# Nanobody variants against an acidic patch of bacterial gluconokinase

The surface this nanobody covered on bacterial gluconokinase was a mostly helical stretch, where a cluster of aspartates sat beside small and hydrophobic side chains, with a strand and a glycine-containing loop nearby. All structures here were computed, and every effect on binding was judged from a prediction model's rating of the interface, with nothing measured.

Target sequence: MILIVMGVSGCGKSTIGQMLADKFNCEFYDGDDFHPAENIAKMSQGIPLNDDDRAPWLRAIQQAIHQLIVEGKDGVFACSALKERYRAILLENNPDTYFVYLKGSYETIWERMSARAGHYMKAGMLQSQFEALEEPANAITVDISGSPETMIAAILKQLSAS

Starting nanobody, the first lead: QLQLVETGGGLVKPGGSLRLSCVVSGFTVNSYAMAWVRQAPGKELEWVSSINAKYGVIYYEDSVKGRFTISTDNAKNTLYLQMSSLKPEDTAVYYCARAQRLGDGDWELHWGQGTQVTVSS

A model of the two together, with the target as the first chain:
């Protein structure tokens, strides 16, 4: 079984993803570590990625998921995966792969990011992610307002019901 | 101190081969995304190849696929670029780069001094 934890920046993808990986005794993968260095350079300069930039990145994650499936291993990935077409790429040839959507309002996420860092965060960056977000219809959806432990319990309950 | 030192450049005839090395210190080469970047005279920087050895992820720019091979040797703390079937258009200064994730989609880049590769008859 492969889980892909998705959502906008600041929703807790790495925290929840690591906790799920620990629960299932499998490895956690951060999708940001799959970027080619050219994408990393753009992001370090504040230049937004386009879909041509994202394509090799999404393919690398899709192939890593596929390799785990072929090996009969479980895994948890963190990936924003904000648009349906990105999610479709990740699912190619990847049965038994499910999205976990960490849902929160702009205000909730902004408040968490601002309080945690103690520094100004670029409001335009969060706003653009919400504008790009196409909420999944076919995902395990969990509200971020609860504790991490409550969120894990809700995810596990939905997994056992499906 | 964090250092990246490129070697292995030089003059080579078309069709020849070179191996570039980047010896790093202050960090472990396999713990970061590493890259080779080149700049030809009067041109913009071009990202040639990158590797994240921890995840087994390797990328090549289309014009070098099948001719160049990126690799690391963790015991020697060294990044390599094996270049074969070299063409005059491969003439450039080649830089080693390390990418460090700062979180939240932010990255910091660290560069070496570069090594000159000249492909000429």
């Amino acid at each position: 079984m492969i889980l892909i934890v998705m959502g906008v920046s600041g929703c807790g993808k790495s925290t929840i993803g690591q906790m799920l990986a620990d629960k299932f005794n499998c490895e956690f993968y951060d999708g940001d570590d799959f970027h080619p260095a050219e994408n990393i350079a753009k992001m370090s300069q504040g230049i937004p990625l386009n879909d041509d930039d994202r394509a090799p990145w999404l393919r690398a994650i899709q192939q890593a998921i596929h390799q785990l499936i072929v090996e009969g291993k479980d895994g948890v990935f963190a990936c924003s995966a904000l648009k349906e077409r990105y999610r479709a790429i990740l699912l190619e040839n990847n049965p038994d792969t499910y999205f976990v959507y960490l849902k929160g309002s702009y205000e909730t996420i902004w408040e968490r990011m601002s309080a945690r860092a103690g520094h100004y965060m670029k409001a335009g960056m969060l706003q653009s992610q919400f504008e790009a977000l196409e909420e999944p219809a076919n995902a395990i959806t969990v509200d971020i307002s609860g504790s991490p432990e409550t969120m894990i319990a809700a995810i596990l309950k939905q997994l056992s019901a499906s | 101190q964090l250092q990246l030192v490129e070697t292995g450049g030089g003059l080579v005839k078309p069709g020849g081969s070179l191996r570039l090395s980047c010896v790093v210190s202050g960090f472990t080469v396999n713990s970061y995304a590493m890259a080779w970047v080149r700049q030809a005279p009067g041109k913009e920087l071009e990202w040639v190849s990158s590797i994240n050895a921890k995840y087994g992820v390797i990328y090549y720019e289309d014009s070098v696929k099948g001719r160049f091979t990126i690799s690391t040797d963790n015991a020697k703390n060294t990044l390599y670029l094996q270049m074969s079937s070299l063409k005059p258009e491969d003439t450039a200064v080649y830089y080693c780069a390390r990418a460090q994730r700062l979180g939240d989609g932010d990255w910091e880049l660290h560069w070496g001094q570069g090594t000159q590769v000249t492909v000429s008859s």

Numbering runs sequentially along each chain and follows no antibody scheme.

## 1. Positions 99 and 107

The variant put phenylalanine in place of Ala99 and isoleucine in place of Trp107, both in CDR3. Ala99 had touched target Ile40, while Trp107 had covered target Asp32, Ile40, Met43 and Ser44. It scored below the starting design. No reliable binding pose emerged, perhaps because of crowding at 99 or the loss of the broad indole ring.

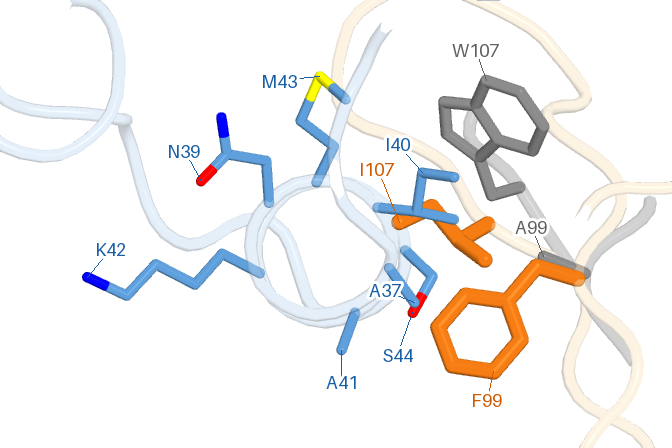
Phe99 and Ile107 overlaid on the earlier pose near target Ile40 and Met43, with old side chains gray, new ones orange and target residues blue. Dashes in these pictures mark polar contacts in a single prediction; a bond that most other predictions lack is treated as absent in the text.

## 2. Positions 99 and 105

Valine went in place of Ala99, against target Ile40, and leucine in place of CDR3's Gly105, which had only grazed target Asp32 and Met43. The pair was predicted to bind worse than the start. Its placement was uncertain, and either larger side chain may have disturbed the loop.

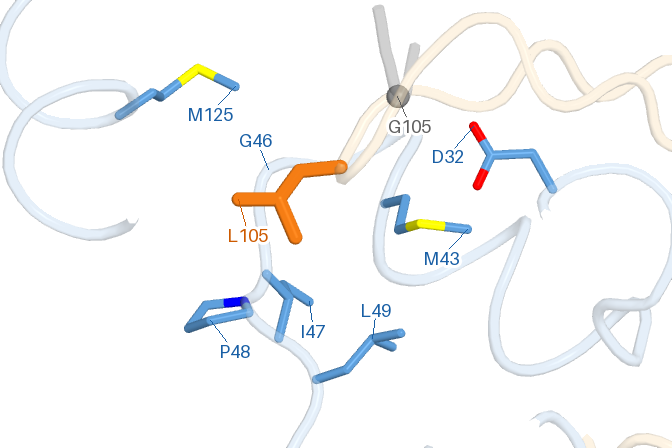
Leucine in place of Gly105, overlaid on the earlier pose near target Asp32 and Met43.

## 3. Positions 50, 104 and 105

This variant had glycine in place of Ser50, tyrosine in place of Asp104 and proline in place of Gly105. Ser50 in CDR2 had hydrogen-bonded to the target's Ala37 backbone and Asp104 in CDR3 to target Ser9, while Gly105 had made little contact. The result was a predicted loss, with no dependable pose. Removing hydrogen-bonding groups or stiffening CDR3 could each have contributed.

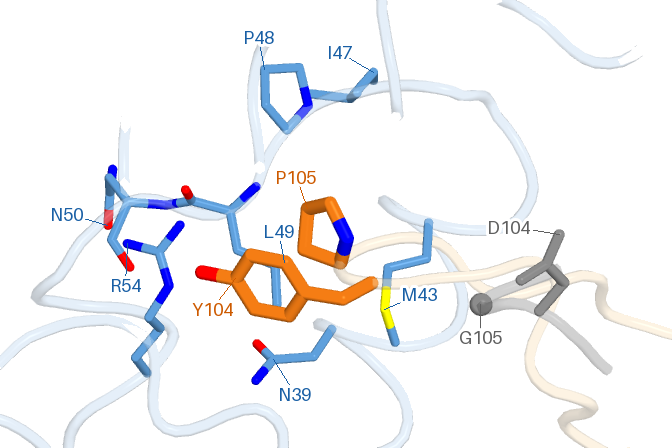
The new Tyr104 and Pro105, overlaid on the earlier pose near target Met43 and Leu49.

## 4. Positions 50 and 101

Isoleucine in place of Ser50, the partner of target Ala37, came with histidine in place of CDR3's Arg101, which had formed salt bridges with target Asp30 and Asp33. By the score, this was inferior to the start. The model could not place it confidently, though a mostly neutral histidine would plausibly suit those carboxylates less well.

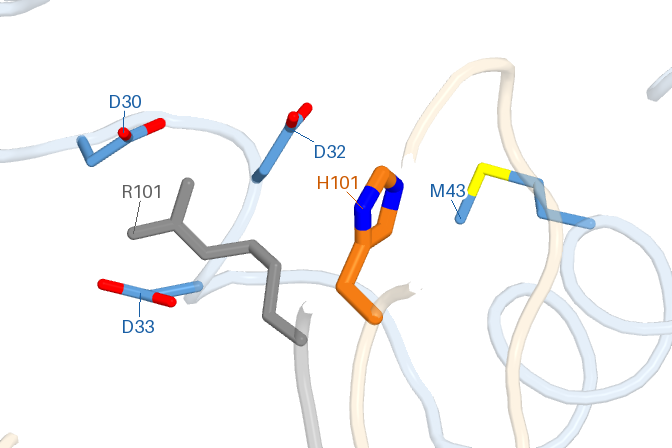
Histidine in place of Arg101, overlaid on the earlier pose near target Asp30, Asp32 and Asp33.

## 5. Positions 104 and 106

CDR3 received glutamate in place of Asp104, which had hydrogen-bonded to target Ser9, and isoleucine in place of Asp106, which had lacked a consistent partner. The variant was predicted to bind far better and became the current lead.

Glu104 rested against target Ser9, hydrogen-bonded to the Gly10 backbone and formed a salt bridge with Lys13. Ile106 met target Tyr120, and the binder's Gly105 backbone gained a hydrogen bond to target Asp32. Glutamate's extra methylene probably brought its charge within reach of the lysine, although the two mutations' shares could not be separated.

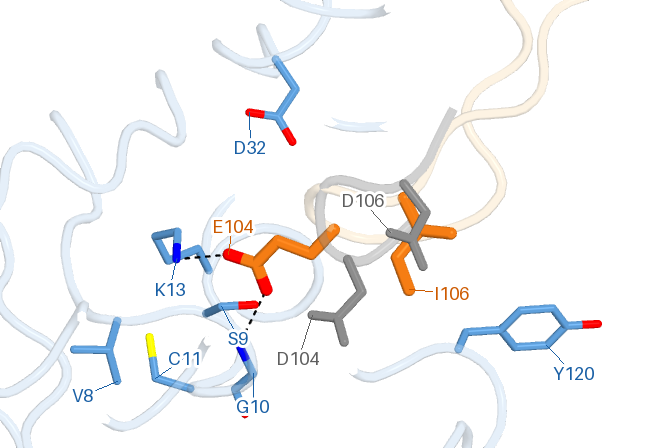
The new Glu104 and Ile106 with target Ser9, Gly10, Lys13 and Tyr120.

## 6. Positions 50, 55 and 59

CDR2 took phenylalanine in place of Ser50, tryptophan in place of Tyr55 and isoleucine in place of Tyr59. Ser50 had bonded to target Ala37, and Tyr55 had contacted target Tyr29, Asp33 and Phe34. Tyr59 had hydrogen-bonded to the target's Phe34 backbone while lying against His35, Pro36 and Pro56. The combination scored far below the current lead. With no trustworthy pose, the contacts could not apportion the loss.

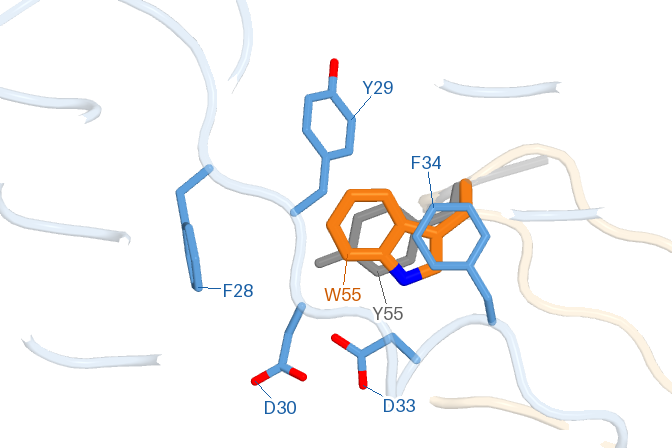
Tryptophan in place of Tyr55, overlaid on the earlier pose near target Tyr29, Asp33 and Phe34.

## 7. Positions 104 and 107

Aspartate went in place of Glu104, the partner of target Lys13, and tyrosine in place of Trp107, which had covered target Asp32, Ile40 and Met43. A predicted loss followed. Asp104 kept the contacts with target Ser9 and Gly10 but lacked the salt bridge. Tyr107 touched target Ile40, Met43 and Ser44 but not Asp32, which also lost its hydrogen bond to binder Gly105. Shorter reach at either position was a likely cause.

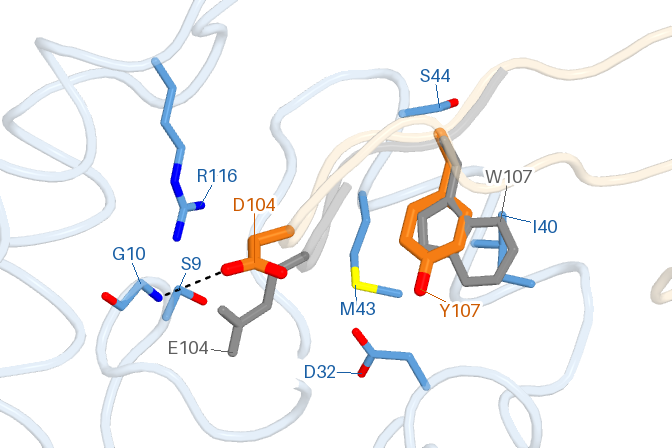
The new Asp104 and Tyr107 with target Ser9, Gly10, Ile40 and Met43.

## 8. Positions 59 and 107

Serine was put in place of both Tyr59, which had lain against target Pro36 and Pro56, and Trp107, which had covered target Ile40 and Met43. This variant was predicted to bind far worse and had no well-defined pose. Serine was presumably too small to replace the packing surface of these rings.

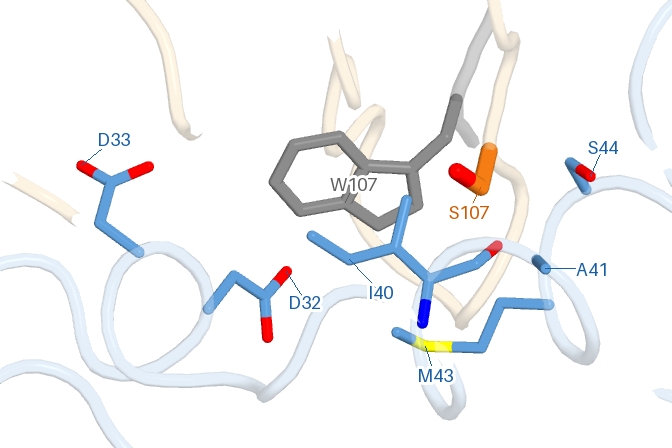
Serine in place of Trp107, overlaid on the earlier pose near target Asp32, Ile40 and Met43.

## 9. Position 59

The only mutation was methionine in place of Tyr59, which had combined ring packing with a hydrogen bond to the target's Phe34 backbone. It was far inferior by the score. Met59 touched only target Pro36, giving up Phe34, His35 and Pro56. The site appeared to need a flat ring with a hydroxyl, which a flexible hydrophobic chain could not imitate.

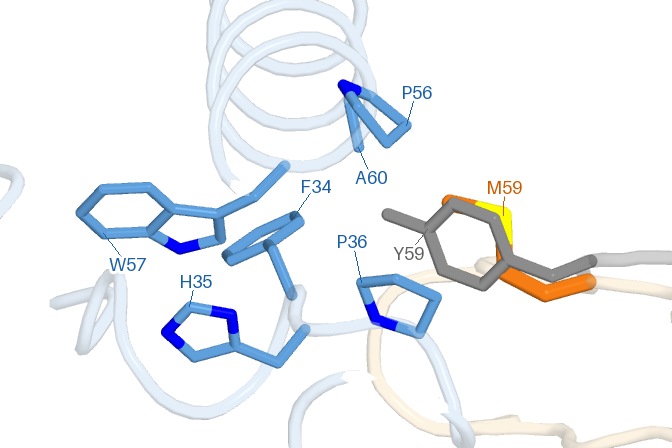
Methionine in place of Tyr59 with target Phe34, His35, Pro36 and Pro56.

## 10. Position 101

Histidine in place of Arg101, the salt-bridge partner of target Asp30 and Asp33, was now tried alone. It scored below the current lead. His101 hydrogen-bonded to target Asp30 and Asp32 but formed no salt bridges, and binder Glu104 lost its bridge to target Lys13. Hydrogen bonds seemed an incomplete substitute for positive charge here.

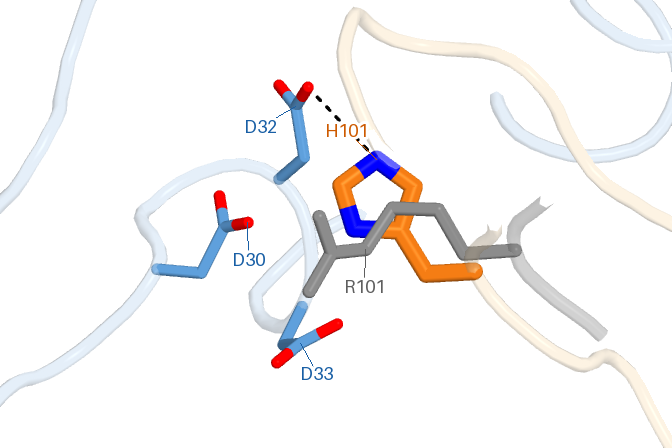
Histidine in place of Arg101 with target Asp30, Asp32 and Asp33.

## 11. Position 50

Phenylalanine went in place of Ser50, which had sat against target Ala37 and bonded to its backbone. The predicted loss was large, and the model found no convincing arrangement. A bulky ring without a hydroxyl probably could not fit so close to the target's main chain. This mutation alone might have accounted for variant 6.

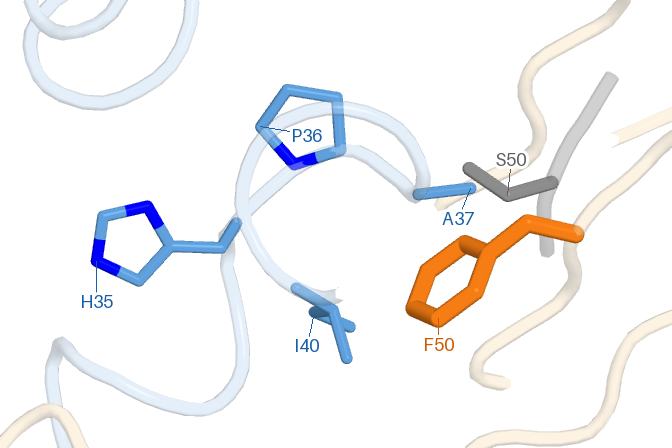
Phenylalanine in place of Ser50 with target Pro36, Ala37 and Ile40.

## 12. Positions 55 and 107

Glycine in place of Tyr55 was paired with leucine in place of Trp107. The tyrosine had contacted target Tyr29, Asp33 and Phe34, and the tryptophan target Asp32, Ile40 and Met43. The variant scored far below the current lead. Its pose was unresolved, plausibly because CDR2 and CDR3 each lost an aromatic anchor.

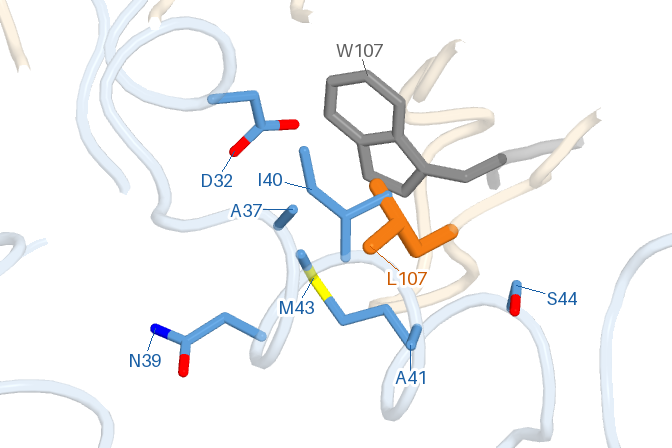
Leucine in place of Trp107, overlaid on the earlier pose near target Ile40 and Met43.

## 13. Positions 99, 101 and 106

CDR3 took leucine in place of Ala99, lysine in place of Arg101 and glutamate in place of Ile106. The old residues had contacted the target's Ile40, aspartate cluster and Tyr120, respectively. Superior by the score, this variant became the current lead.

Leu99 reached target Ala37 as well as Ile40, and Lys101 formed salt bridges with target Asp30 and Asp32. Glu106 had no stable partner. Binder Tyr59 gained a hydrogen bond to the target's Pro56 backbone, while Gly105 lost its bond to target Asp32. Fuller packing with the positive charge preserved may have explained the gain, but no mutation was isolated.

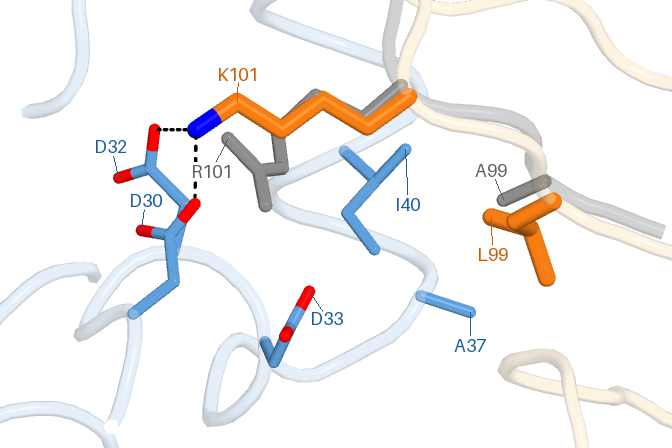
The new Leu99 and Lys101 with target Asp30, Asp32, Ala37 and Ile40.

## 14. Position 55

Lysine went in place of Tyr55, which had leaned on target Tyr29, Asp33 and Phe34 and hydrogen-bonded to Asp33. It was predicted to bind far worse. Lys55 merely touched Asp33, with no salt bridge, and binder Tyr59 lost its packing against target Pro56. The slender chain apparently gave up the ring's contacts without getting anything for its charge.

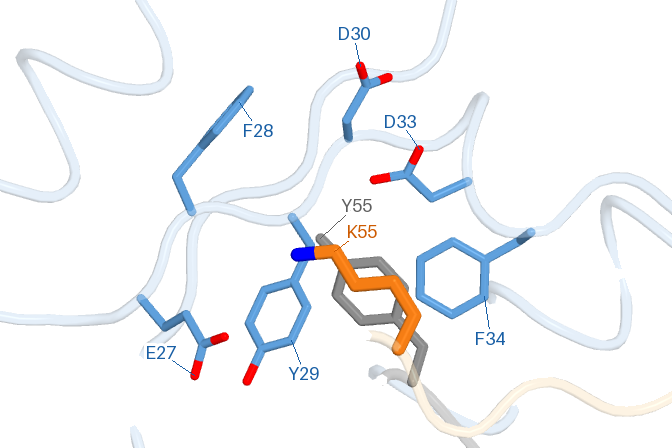
Lysine in place of Tyr55 with target Glu27, Tyr29, Asp33 and Phe34.

## 15. Position 57

CDR2 received histidine in place of Val57, which had rested on target Phe34. A large predicted loss resulted. No reliable pose was available to explain it, but a larger, more polar ring may have fitted this hydrophobic contact poorly.

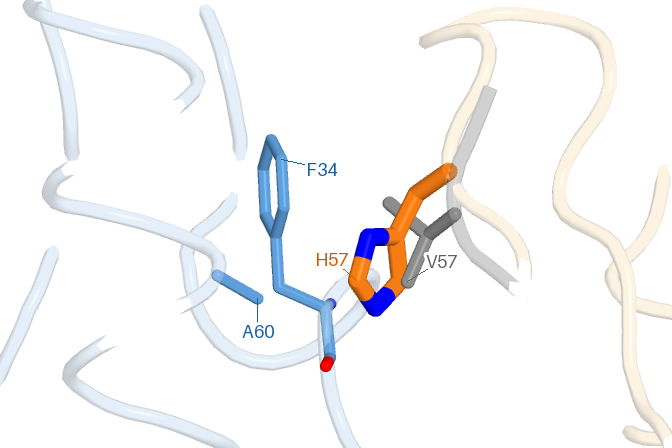
Histidine in place of Val57 with target Phe34 and Ala60.

## 16. Position 55

Arginine went in place of Tyr55, the neighbor of target Tyr29, Asp33 and Phe34. The variant scored above the current lead and replaced it. Arg55 kept packing against all three, formed salt bridges with target Glu27 and Asp33, and hydrogen-bonded to the target's Phe28 backbone. Given lysine's result, charge alone was an unlikely explanation. The flat guanidinium group probably packed much like a ring while donating hydrogen bonds in several directions.

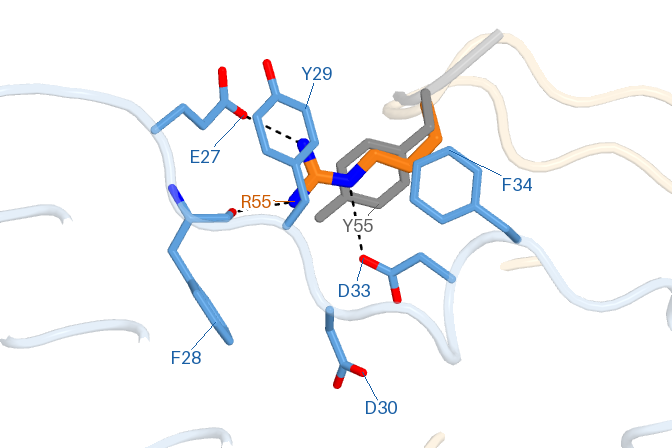
Arginine in place of Tyr55 with target Glu27, Phe28, Tyr29, Asp33 and Phe34.

## What the predictions favored

Variant 16 was the best overall and was predicted to bind far better than the start. It carried Arg55, Leu99, Lys101, Glu104 and Glu106, the last now hydrogen-bonded to target His119.

Final sequence: QLQLVETGGGLVKPGGSLRLSCVVSGFTVNSYAMAWVRQAPGKELEWVSSINAKRGVIYYEDSVKGRFTISTDNAKNTLYLQMSSLKPEDTAVYYCARLQKLGEGEWELHWGQGTQVTVSS

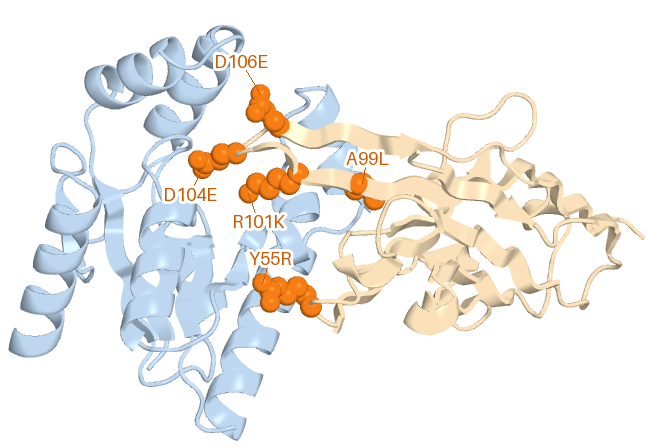
The final complex, with the target pale blue, the binder pale orange and side chains differing from the start as orange spheres.

The predictions favored charges with suitable reach and shape: arginine at binder position 55 and lysine or arginine at 101 for the target's acidic patch, and glutamate at 104 for target Lys13. They also favored keeping binder Tyr59 and probably Trp107, which was never mutated alone, along with a small hydrogen-bonding residue at 50 and a compact hydrophobic one at 57. Binder Trp47, Leu99 and Leu109 completed the packing around target Ala37, Ile40 and Ala41, while position 106 accepted quite different side chains.

The changes to avoid, by these predictions, were bulky rings at 50 or 57, lysine at 55, histidine at 101 and the removal of aromatic surface at 59 or, less certainly, 107.